# An antibody Fv against the transcriptional regulator y4dJ

The target is y4dJ, an uncharacterized helix-turn-helix transcriptional regulator from *Sinorhizobium fredii*, or possibly one domain of it.

Target: MDMRKLVGSNFARLRREKGLTQEEVEARSGFSQQYLSSLERGRRNPTVITLYELAQALGVSHVELVTPTDETPFGTR

Starting Fv: VH: QVQLQESGPGLVKPSQTLSLTCSFSGFSLSTYIYGAGWIRQPSGKGLEWLAYIGFADRTRYNPSLKSRLTISKDTSKNQVSLKITSVTAADTAVYFCARVRRNTFDYWGQGTLVTVSS VL: DIQMTQSTSSLSASVGDRVTITCRASQRINKFLAWYQQKPGKAVKLLIYYADKLHSGVPSRFSGSGSGTDYTLTISSLQQEDFATYFCQQDLPLPWTFGQGTKLEIK

A model of the two together, with the target as the first chain:
């Protein structure tokens, strides 16, 4: 399991469900678009505190950022 | 019970620095899901957000007041402070502190009036 | 900056009435909106966050709705303690901005 790819894909999905662009997430949180792009591609390893702040930027629980979905290969493939 | 109490000087002269303190009870500022913020309301006018400080001391400021604002946190005293430099009559307002969760203000103090007058 | 407009500054109603208060954003805010209640001499209370989520301890007669730029707060059966000023806040981009408020008065 690659937790960075899991968190990145969850962040992208949750962001889109909220109707937010990466630019809008930057405007509300101060996380740069460059950081968010790298995060969504699975290239960042946020601290637990940063993970929580990323979830707050989307208005979701940090638990949702680390929960596997049916779209992941874990446990089903 | 969550309670917030603002404390301030009441009266400040123009060009001086306004200092405000917010004391928190019923929860700890070291709790990672909460931030703190300041909002003001001039007489007969709307609310204006001023500043935010997060769990990891990440700060955000209303750009309309830019470098005049400083927000800080003293976790050992369970307090948050705001300073506004170079005040004018336009800074006369009721000042509120509030706890921040999910980018909203879930608990507020009762507010403290600050008057800027010669 | 996103301007928040509450077109009605004062509204008269009676106990038991259904009351609706509106708020419009100058740009889309996609449900990143909160509602607050303010009474003289009392701390401001959060009622609704994310446009339609009821904050803990808030009576179920309060509800929120809306999307995009247009939002409403509804009180389904007005109670004596609900006479107050209500204001909205957007939390999409910084700076966070507030509506001017709607004062709900007894008829």
């Amino acid at each position: 399991m690659d937790m960075r790819k899991l968190v990145g894909s969850n962040f992208a999905r949750l962001r889109r469900e909220k109707g937010l662009t990466q630019e809008e997430v930057e405007a509300r949180s101060g996380f740069s678009q460059q950081y968010l792009s790298s995060l969504e591609r699975g290239r960042r390893n946020p601290t637990v505190i940063t993970l929580y702040e990323l979830a707050q930027a989307l208005g979701v629980s940090h638990v949702e950022l680390v929960t596997p979905t049916d779209e992941t290969p874990f446990g089903t493939r | 019970q969550v309670q917030l109490q603002e404390s301030g000087p009441g009266l400040v002269k123009p060009s001086q620095t306004l200092s405000l303190t917010c004391s928190f009870s019923g929860f700890s500022l070291s709790t990672y899901i909460y931030g703190a913020g300041w909002i003001r309301q001039p007489s007969g006018k709307g609310l204006e957000w001023l500043a935010y400080i997060g769990f990891a001391d990440r700060t955000r400021y209303n750009p309309s007041l830019k470098s005049r604002l400083t927000i800080s946190k003293d976790t050992s005293k369970n307090q948050v402070s705001l300073k506004i430099t170079s005040v004018t009559a336009a800074d006369t307002a009721v000042y509120f502190c509030a706890r921040v969760r999910r980018n909203t203000f879930d608990y507020w103090g009762q507010g403290t009036l600050v008057t800027v007058s010669s | 900056d996103i301007q928040m407009t509450q077109s009605t500054s004062s509204l008269s109603a009676s106990v038991g009435d259904r009351v609706t208060i509106t708020c419009r954003a100058s740009q889309r805010i996609n449900k990143f909106l909160a509602w607050y209640q303010q009474k003289p001499g009392k701390a401001v209370k959060l009622l609704i966050y994310y446009a339609d989520k009821l904050h803990s301890g808030v009576p179920s007669r309060f509800s929120g709705s809306g999307s995009g730029t247009d939002y409403t707060l509804t009180i389904s059966s007005l109670q004596q303690e609900d006479f107050a000023t209500y204001f909205c806040q957007q939390d999409l981009p910084l700076p966070w901005t507030f509506g001017q408020g709607t004062k709900l008065e007894i008829k």

The site spans two largely helical stretches of the target. The light chain meets Lys18, Gly19, Leu20, Glu24, Ala27 and Arg28, while the heavy chain meets Ser29, Ile49, Tyr52 and Glu53. Residues are numbered sequentially along each chain, not by an antibody convention.

All structures and binding effects here are computed, not measured. Each mutant is compared with its parent, the best design so far.

## 1. Heavy-chain Y32F and R60K, light-chain L94T

Heavy-chain Tyr32 grazes target Tyr52. Heavy-chain Arg60 and light-chain Leu94 hydrogen-bond to the target backbone at Ser29 and Ala27, respectively. Following the substitutions, the complex is predicted to be about equally stable, and the parent stays. The mutant cannot be placed reliably, so its contacts offer no explanation.

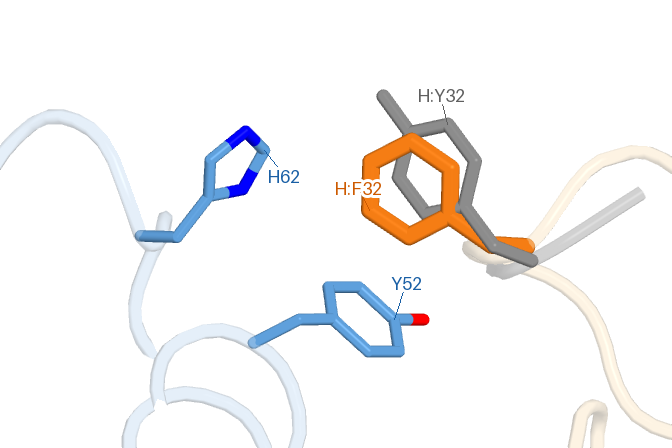
Heavy-chain Y32F near target Tyr52 and His62, with the old side chain gray, the new one orange and target residues blue. Only one of the repeated predictions is pictured each time, with dashes for its possible hydrogen bonds; the description keeps to bonds found in a majority of the models.

## 2. Light-chain L92M

Leu92, in CDR-L3, rests against target Glu24. The L92M mutant's affinity is estimated to be slightly higher than the parent's, and it becomes the parent. Met92 keeps that contact, reaches target Leu20 and hydrogen-bonds through its backbone to target Arg28. An unbranched side chain may settle here a little more easily.

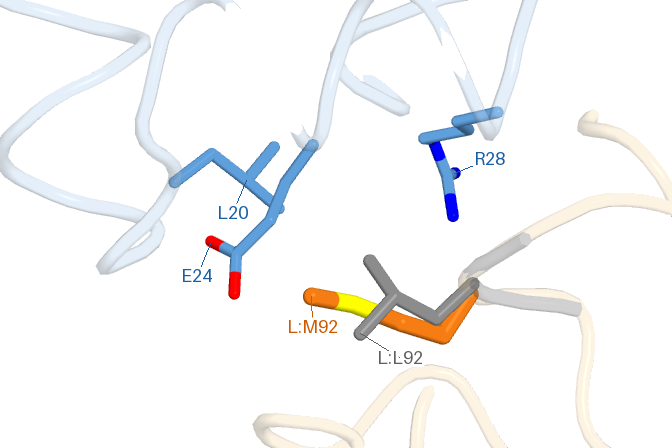
Light-chain L92M with target Leu20, Glu24 and Arg28.

## 3. Light-chain M92L and P93S

Met92 touches target Leu20, Glu24 and Arg28, and Pro93 lies against target Ala27. The pair is expected to weaken binding greatly and is discarded. No dependable structure emerges. Restoring leucine should cost little alone, which implicates serine in this particular background.

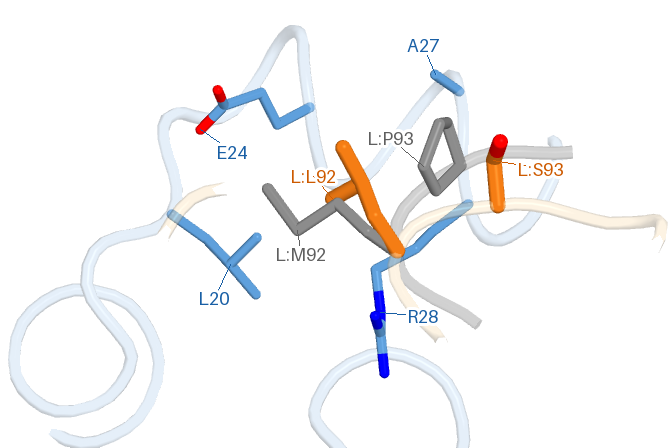
Light-chain M92L and P93S with target Leu20, Glu24, Ala27 and Arg28.

## 4. Heavy-chain R58L, light-chain F32E and M92Y

Heavy-chain Arg58 forms a salt bridge with target Glu53 and contacts Ser29 and Phe31. Light-chain Phe32 covers target Lys18, Leu20, Arg28 and Leu58, a patch it partly shares with Met92. Given these substitutions, predicted binding is sharply diminished, and the parent stays. The new pose is uncertain. Losing a salt bridge, placing a charge against leucines and enlarging residue 92 are all plausible costs, but none is isolated.

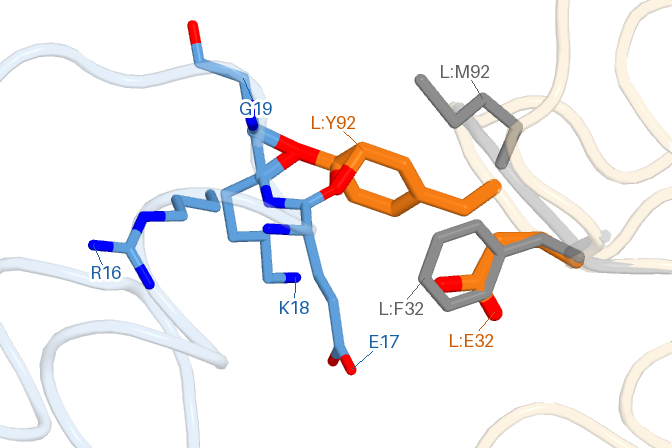
Light-chain M92Y and F32E near target Arg16, Glu17, Lys18 and Gly19, with the old binder superimposed on the new pose.

## 5. Heavy-chain F55H

Phe55, in CDR-H2, leans on target Ile49. For F55H, the computed verdict on binding is neutral, and phenylalanine is retained. His55 makes no persistent contact, which suggests that this packing contributes little.

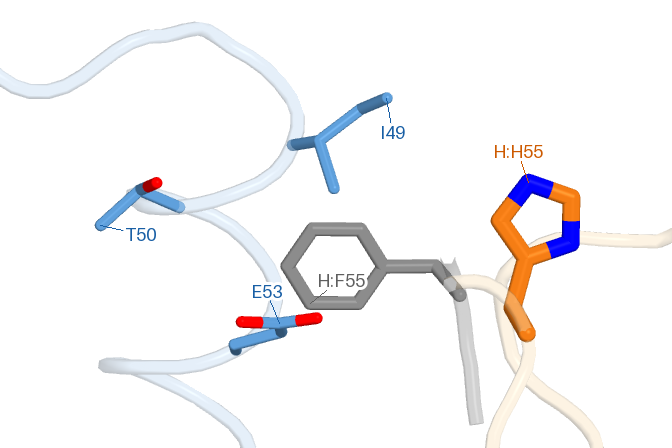
Heavy-chain F55H with target Ile49, Thr50 and Glu53.

## 6. Heavy-chain F55Y, light-chain M92L and L94T

Heavy-chain Phe55 meets target Ile49, while light-chain Met92 and Leu94 together engage target Leu20, Glu24, Ala27 and Arg28. Following the substitutions, the target is predicted to be bound about as well as by the parent, which stays.

Heavy-chain Tyr55 shifts to target Tyr52. Light-chain Leu92 reproduces methionine's contacts, and Thr94 adds a hydrogen bond to the target's Ala27 backbone. Elsewhere, packing is gained at target Glu53 and lost at Tyr52 and Lys18, so the changes may cancel.

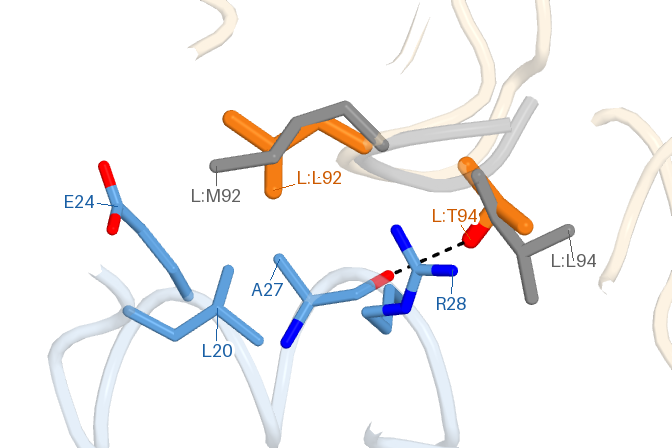
Light-chain M92L and L94T with target Leu20, Glu24, Ala27 and Arg28.

## 7. Heavy-chain Y32F and F55I, light-chain M92L

Heavy-chain Tyr32 skims target Tyr52, heavy-chain Phe55 touches Ile49, and light-chain Met92 spans Leu20, Glu24 and Arg28. Following the substitutions, the modelled complex is less stable, and the mutant is set aside.

Heavy-chain Phe32 now meets target Ile49 and Tyr52, and Ile55 meets Glu53, but light-chain Leu92 keeps only Leu20. Hydrogen bonds to target Gly19 and Ser29 disappear, as does packing against Lys18. These losses appear to outweigh the contacts gained here and elsewhere.

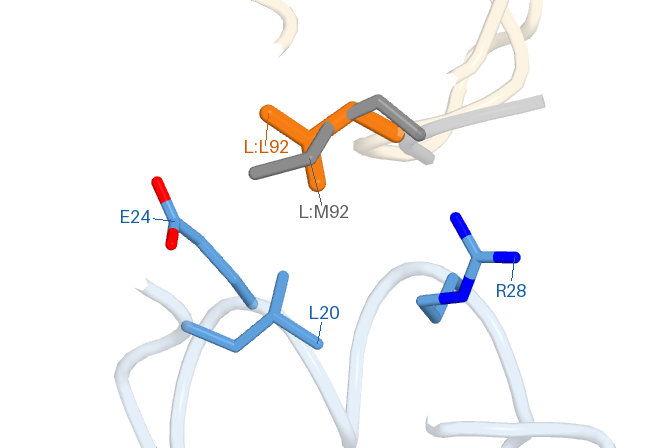
Light-chain M92L with target Leu20, Glu24 and Arg28.

## 8. Heavy-chain R102P, light-chain P93Y

Arg102, in CDR-H3, only brushes target Gln56, and light-chain Pro93 sits against Ala27. The pair is expected to improve binding, and both are carried forward. Pro102 rests on target Gly59, while Tyr93 covers target Ala27 and Arg28. The added packing may more than repay a lost salt bridge between light-chain Asp91 and Arg28, though this mutant cannot apportion the credit.

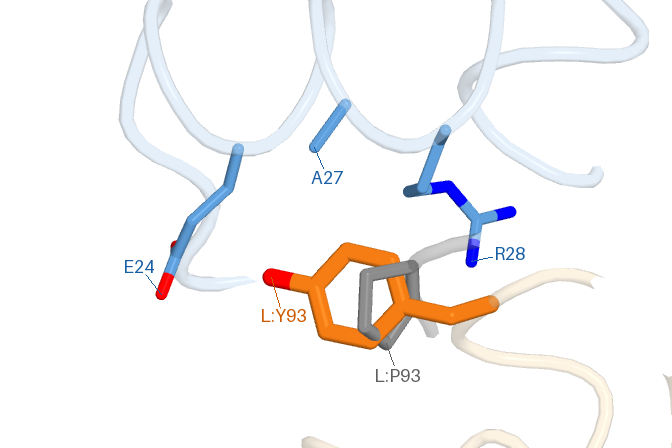
Light-chain P93Y with target Glu24, Ala27 and Arg28.

## 9. Heavy-chain I33Q, light-chain R28D and Y93Q

Heavy-chain Ile33 touches target His62 in this parent. Light-chain Arg28 bonds to the target's Gly19 backbone and pairs with Glu24, while Tyr93 covers target Ala27 and Arg28. These substitutions are expected to weaken binding greatly, and none is kept. No trustworthy pose is found. Aspartate could repel Glu24 where arginine attracts it, but either glutamine may also contribute.

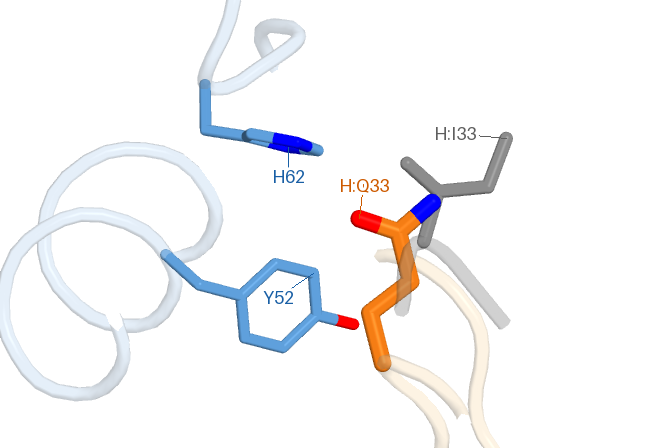
Heavy-chain I33Q with target Tyr52 and His62.

## 10. Heavy-chain I33P

Ile33, in CDR-H1, lies against target His62. Given I33P, predicted binding is essentially unaltered, and the parent stays. The Pro33 backbone hydrogen-bonds to target Tyr52, and neighbouring Tyr32 gains bonds to target Ser61 and His62. Such bonds may do little more than replace those made with water.

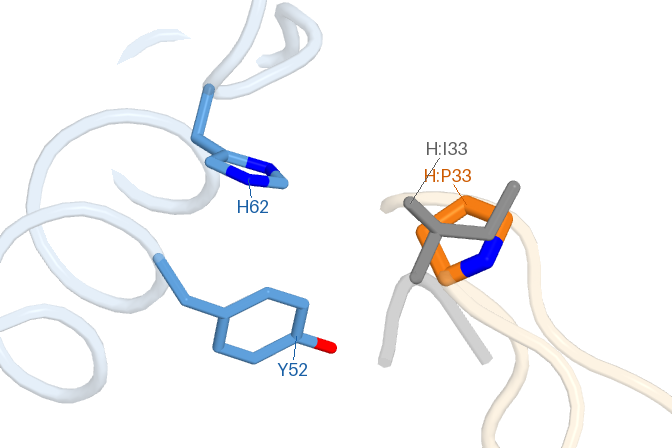
Heavy-chain I33P with target Tyr52 and His62.

## 11. Light-chain Y93S

Tyr93 lies across target Ala27 and Arg28. For Y93S, the computed verdict is neutral, and tyrosine is retained. Ser93 touches only Ala27. The ring therefore seems dispensable, hinting that heavy-chain Pro102 supplies much of the gain in mutant 8. Serine's cost in mutant 3 apparently depends on its background.

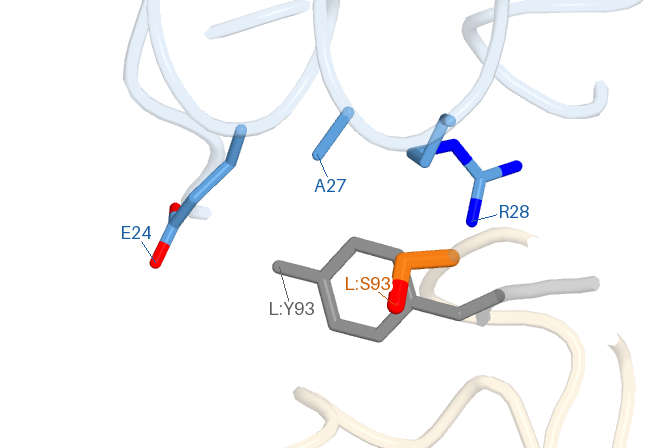
Light-chain Y93S with target Glu24, Ala27 and Arg28.

## 12. Heavy-chain I33P, G35D and A56G

Ile33 contacts target His62, Gly35 has no lasting partner, and Ala56 contacts target Ile49. Following the substitutions, the target is predicted to be bound far better than by the parent, and all three are adopted.

Pro33 nestles against target Tyr52 and His62. Asp35 also lies against Tyr52 and hydrogen-bonds to both it and Gln56, while Gly56 scarcely reaches Ile49. A carboxylate suits these hydroxyl and amide donors. Since I33P alone is neutral, Asp35 is the likeliest contributor, though it may need the other substitutions to position it.

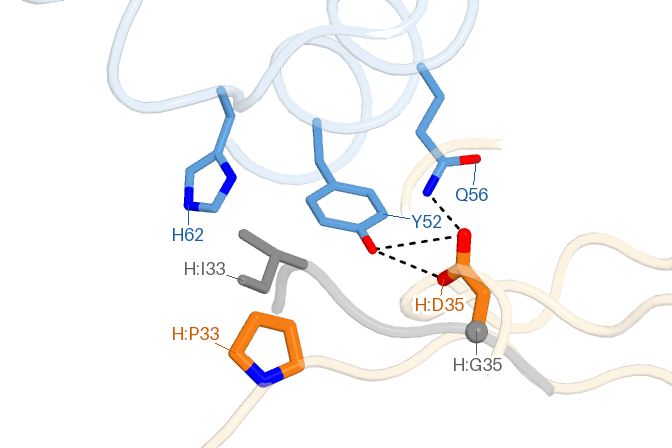
Heavy-chain I33P and G35D with target Tyr52, Gln56 and His62, the old binder superimposed on the new pose.

## 13. Heavy-chain T31Y and F55Y, light-chain H55Q

Heavy-chain Phe55 now rests on target Tyr52, while heavy-chain Thr31 and light-chain His55 make no persistent contact. Following the substitutions, the modelled complex is slightly more stable, and the mutant becomes the parent. Heavy-chain Tyr55 reaches both Ile49 and Tyr52, and the other new residues remain unengaged. Broader packing may explain the gain, but indirect effects cannot be excluded.

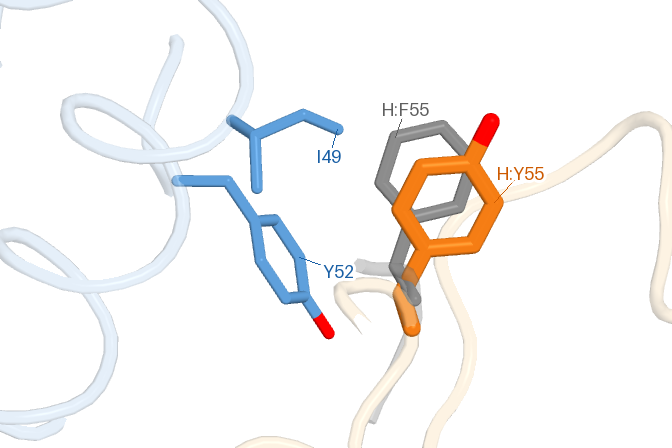
Heavy-chain F55Y with target Ile49 and Tyr52.

## 14. Heavy-chain Y32F

Tyr32 has no regular target partner in this parent. The Y32F mutant's affinity is estimated to be close to the parent's, and tyrosine stays. Phe32 is likewise unengaged, so the hydroxyl seems unimportant. Heavy-chain Tyr55 leaves target Ile49, and light-chain Arg28 loses its salt bridge to Glu24, without evident cost.

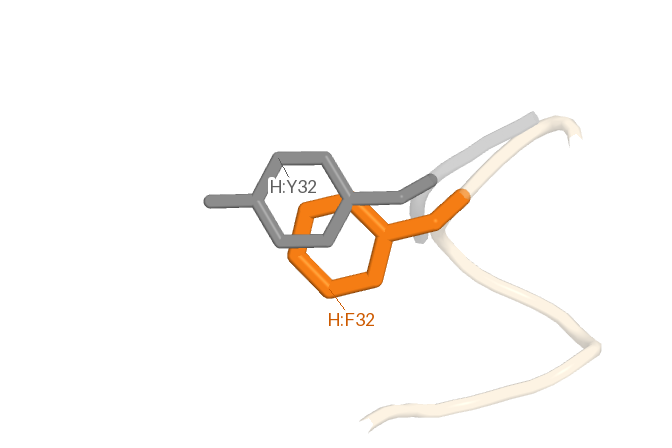
Heavy-chain Y32F, with no target residue near enough to draw.

## The resulting design and what the target favors

Mutant 13 is the best overall, with a confidently modelled interface and far better predicted binding than the start. It carries heavy-chain T31Y, I33P, G35D, F55Y, A56G and R102P, with light-chain H55Q, L92M and P93Y.

Final Fv: VH: QVQLQESGPGLVKPSQTLSLTCSFSGFSLSYYPYDAGWIRQPSGKGLEWLAYIGYGDRTRYNPSLKSRLTISKDTSKNQVSLKITSVTAADTAVYFCARVRPNTFDYWGQGTLVTVSS VL: DIQMTQSTSSLSASVGDRVTITCRASQRINKFLAWYQQKPGKAVKLLIYYADKLQSGVPSRFSGSGSGTDYTLTISSLQQEDFATYFCQQDMYLPWTFGQGTKLEIK

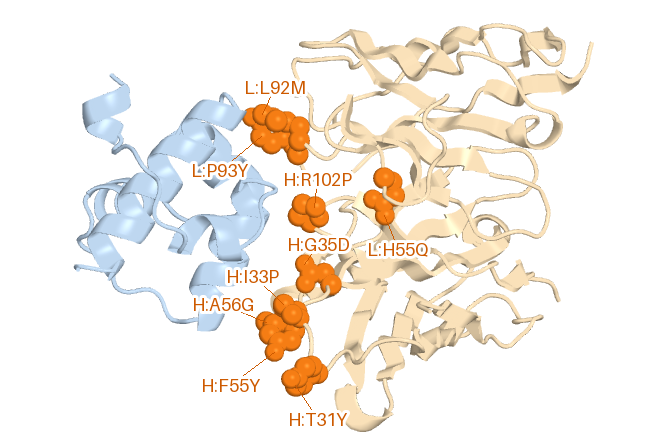
The final complex, with the target pale blue, the binder pale orange and side chains that differ from the start as orange spheres.

On the heavy chain, the predictions favor a hydrogen-bond acceptor, Asp35, facing target Tyr52 and Gln56, accompanied by Pro33 and Gly56. They also favor compact Pro102 against target Gly59. Heavy-chain Arg58 and Arg60 supply donors to the target's Ser29 backbone.

On the light chain, the favored designs keep aromatic Phe32 over target Lys18, Leu20 and Arg28, and an arginine at binder position 28 near target Glu24. Methionine has a slight edge at position 92, while position 93 accepts tyrosine or serine beside it.

The predictions argue against acidic residues at light-chain 28 or 32, removing heavy-chain Arg58, and pairing light-chain Leu92 with Ser93, although each warning rests on combined substitutions.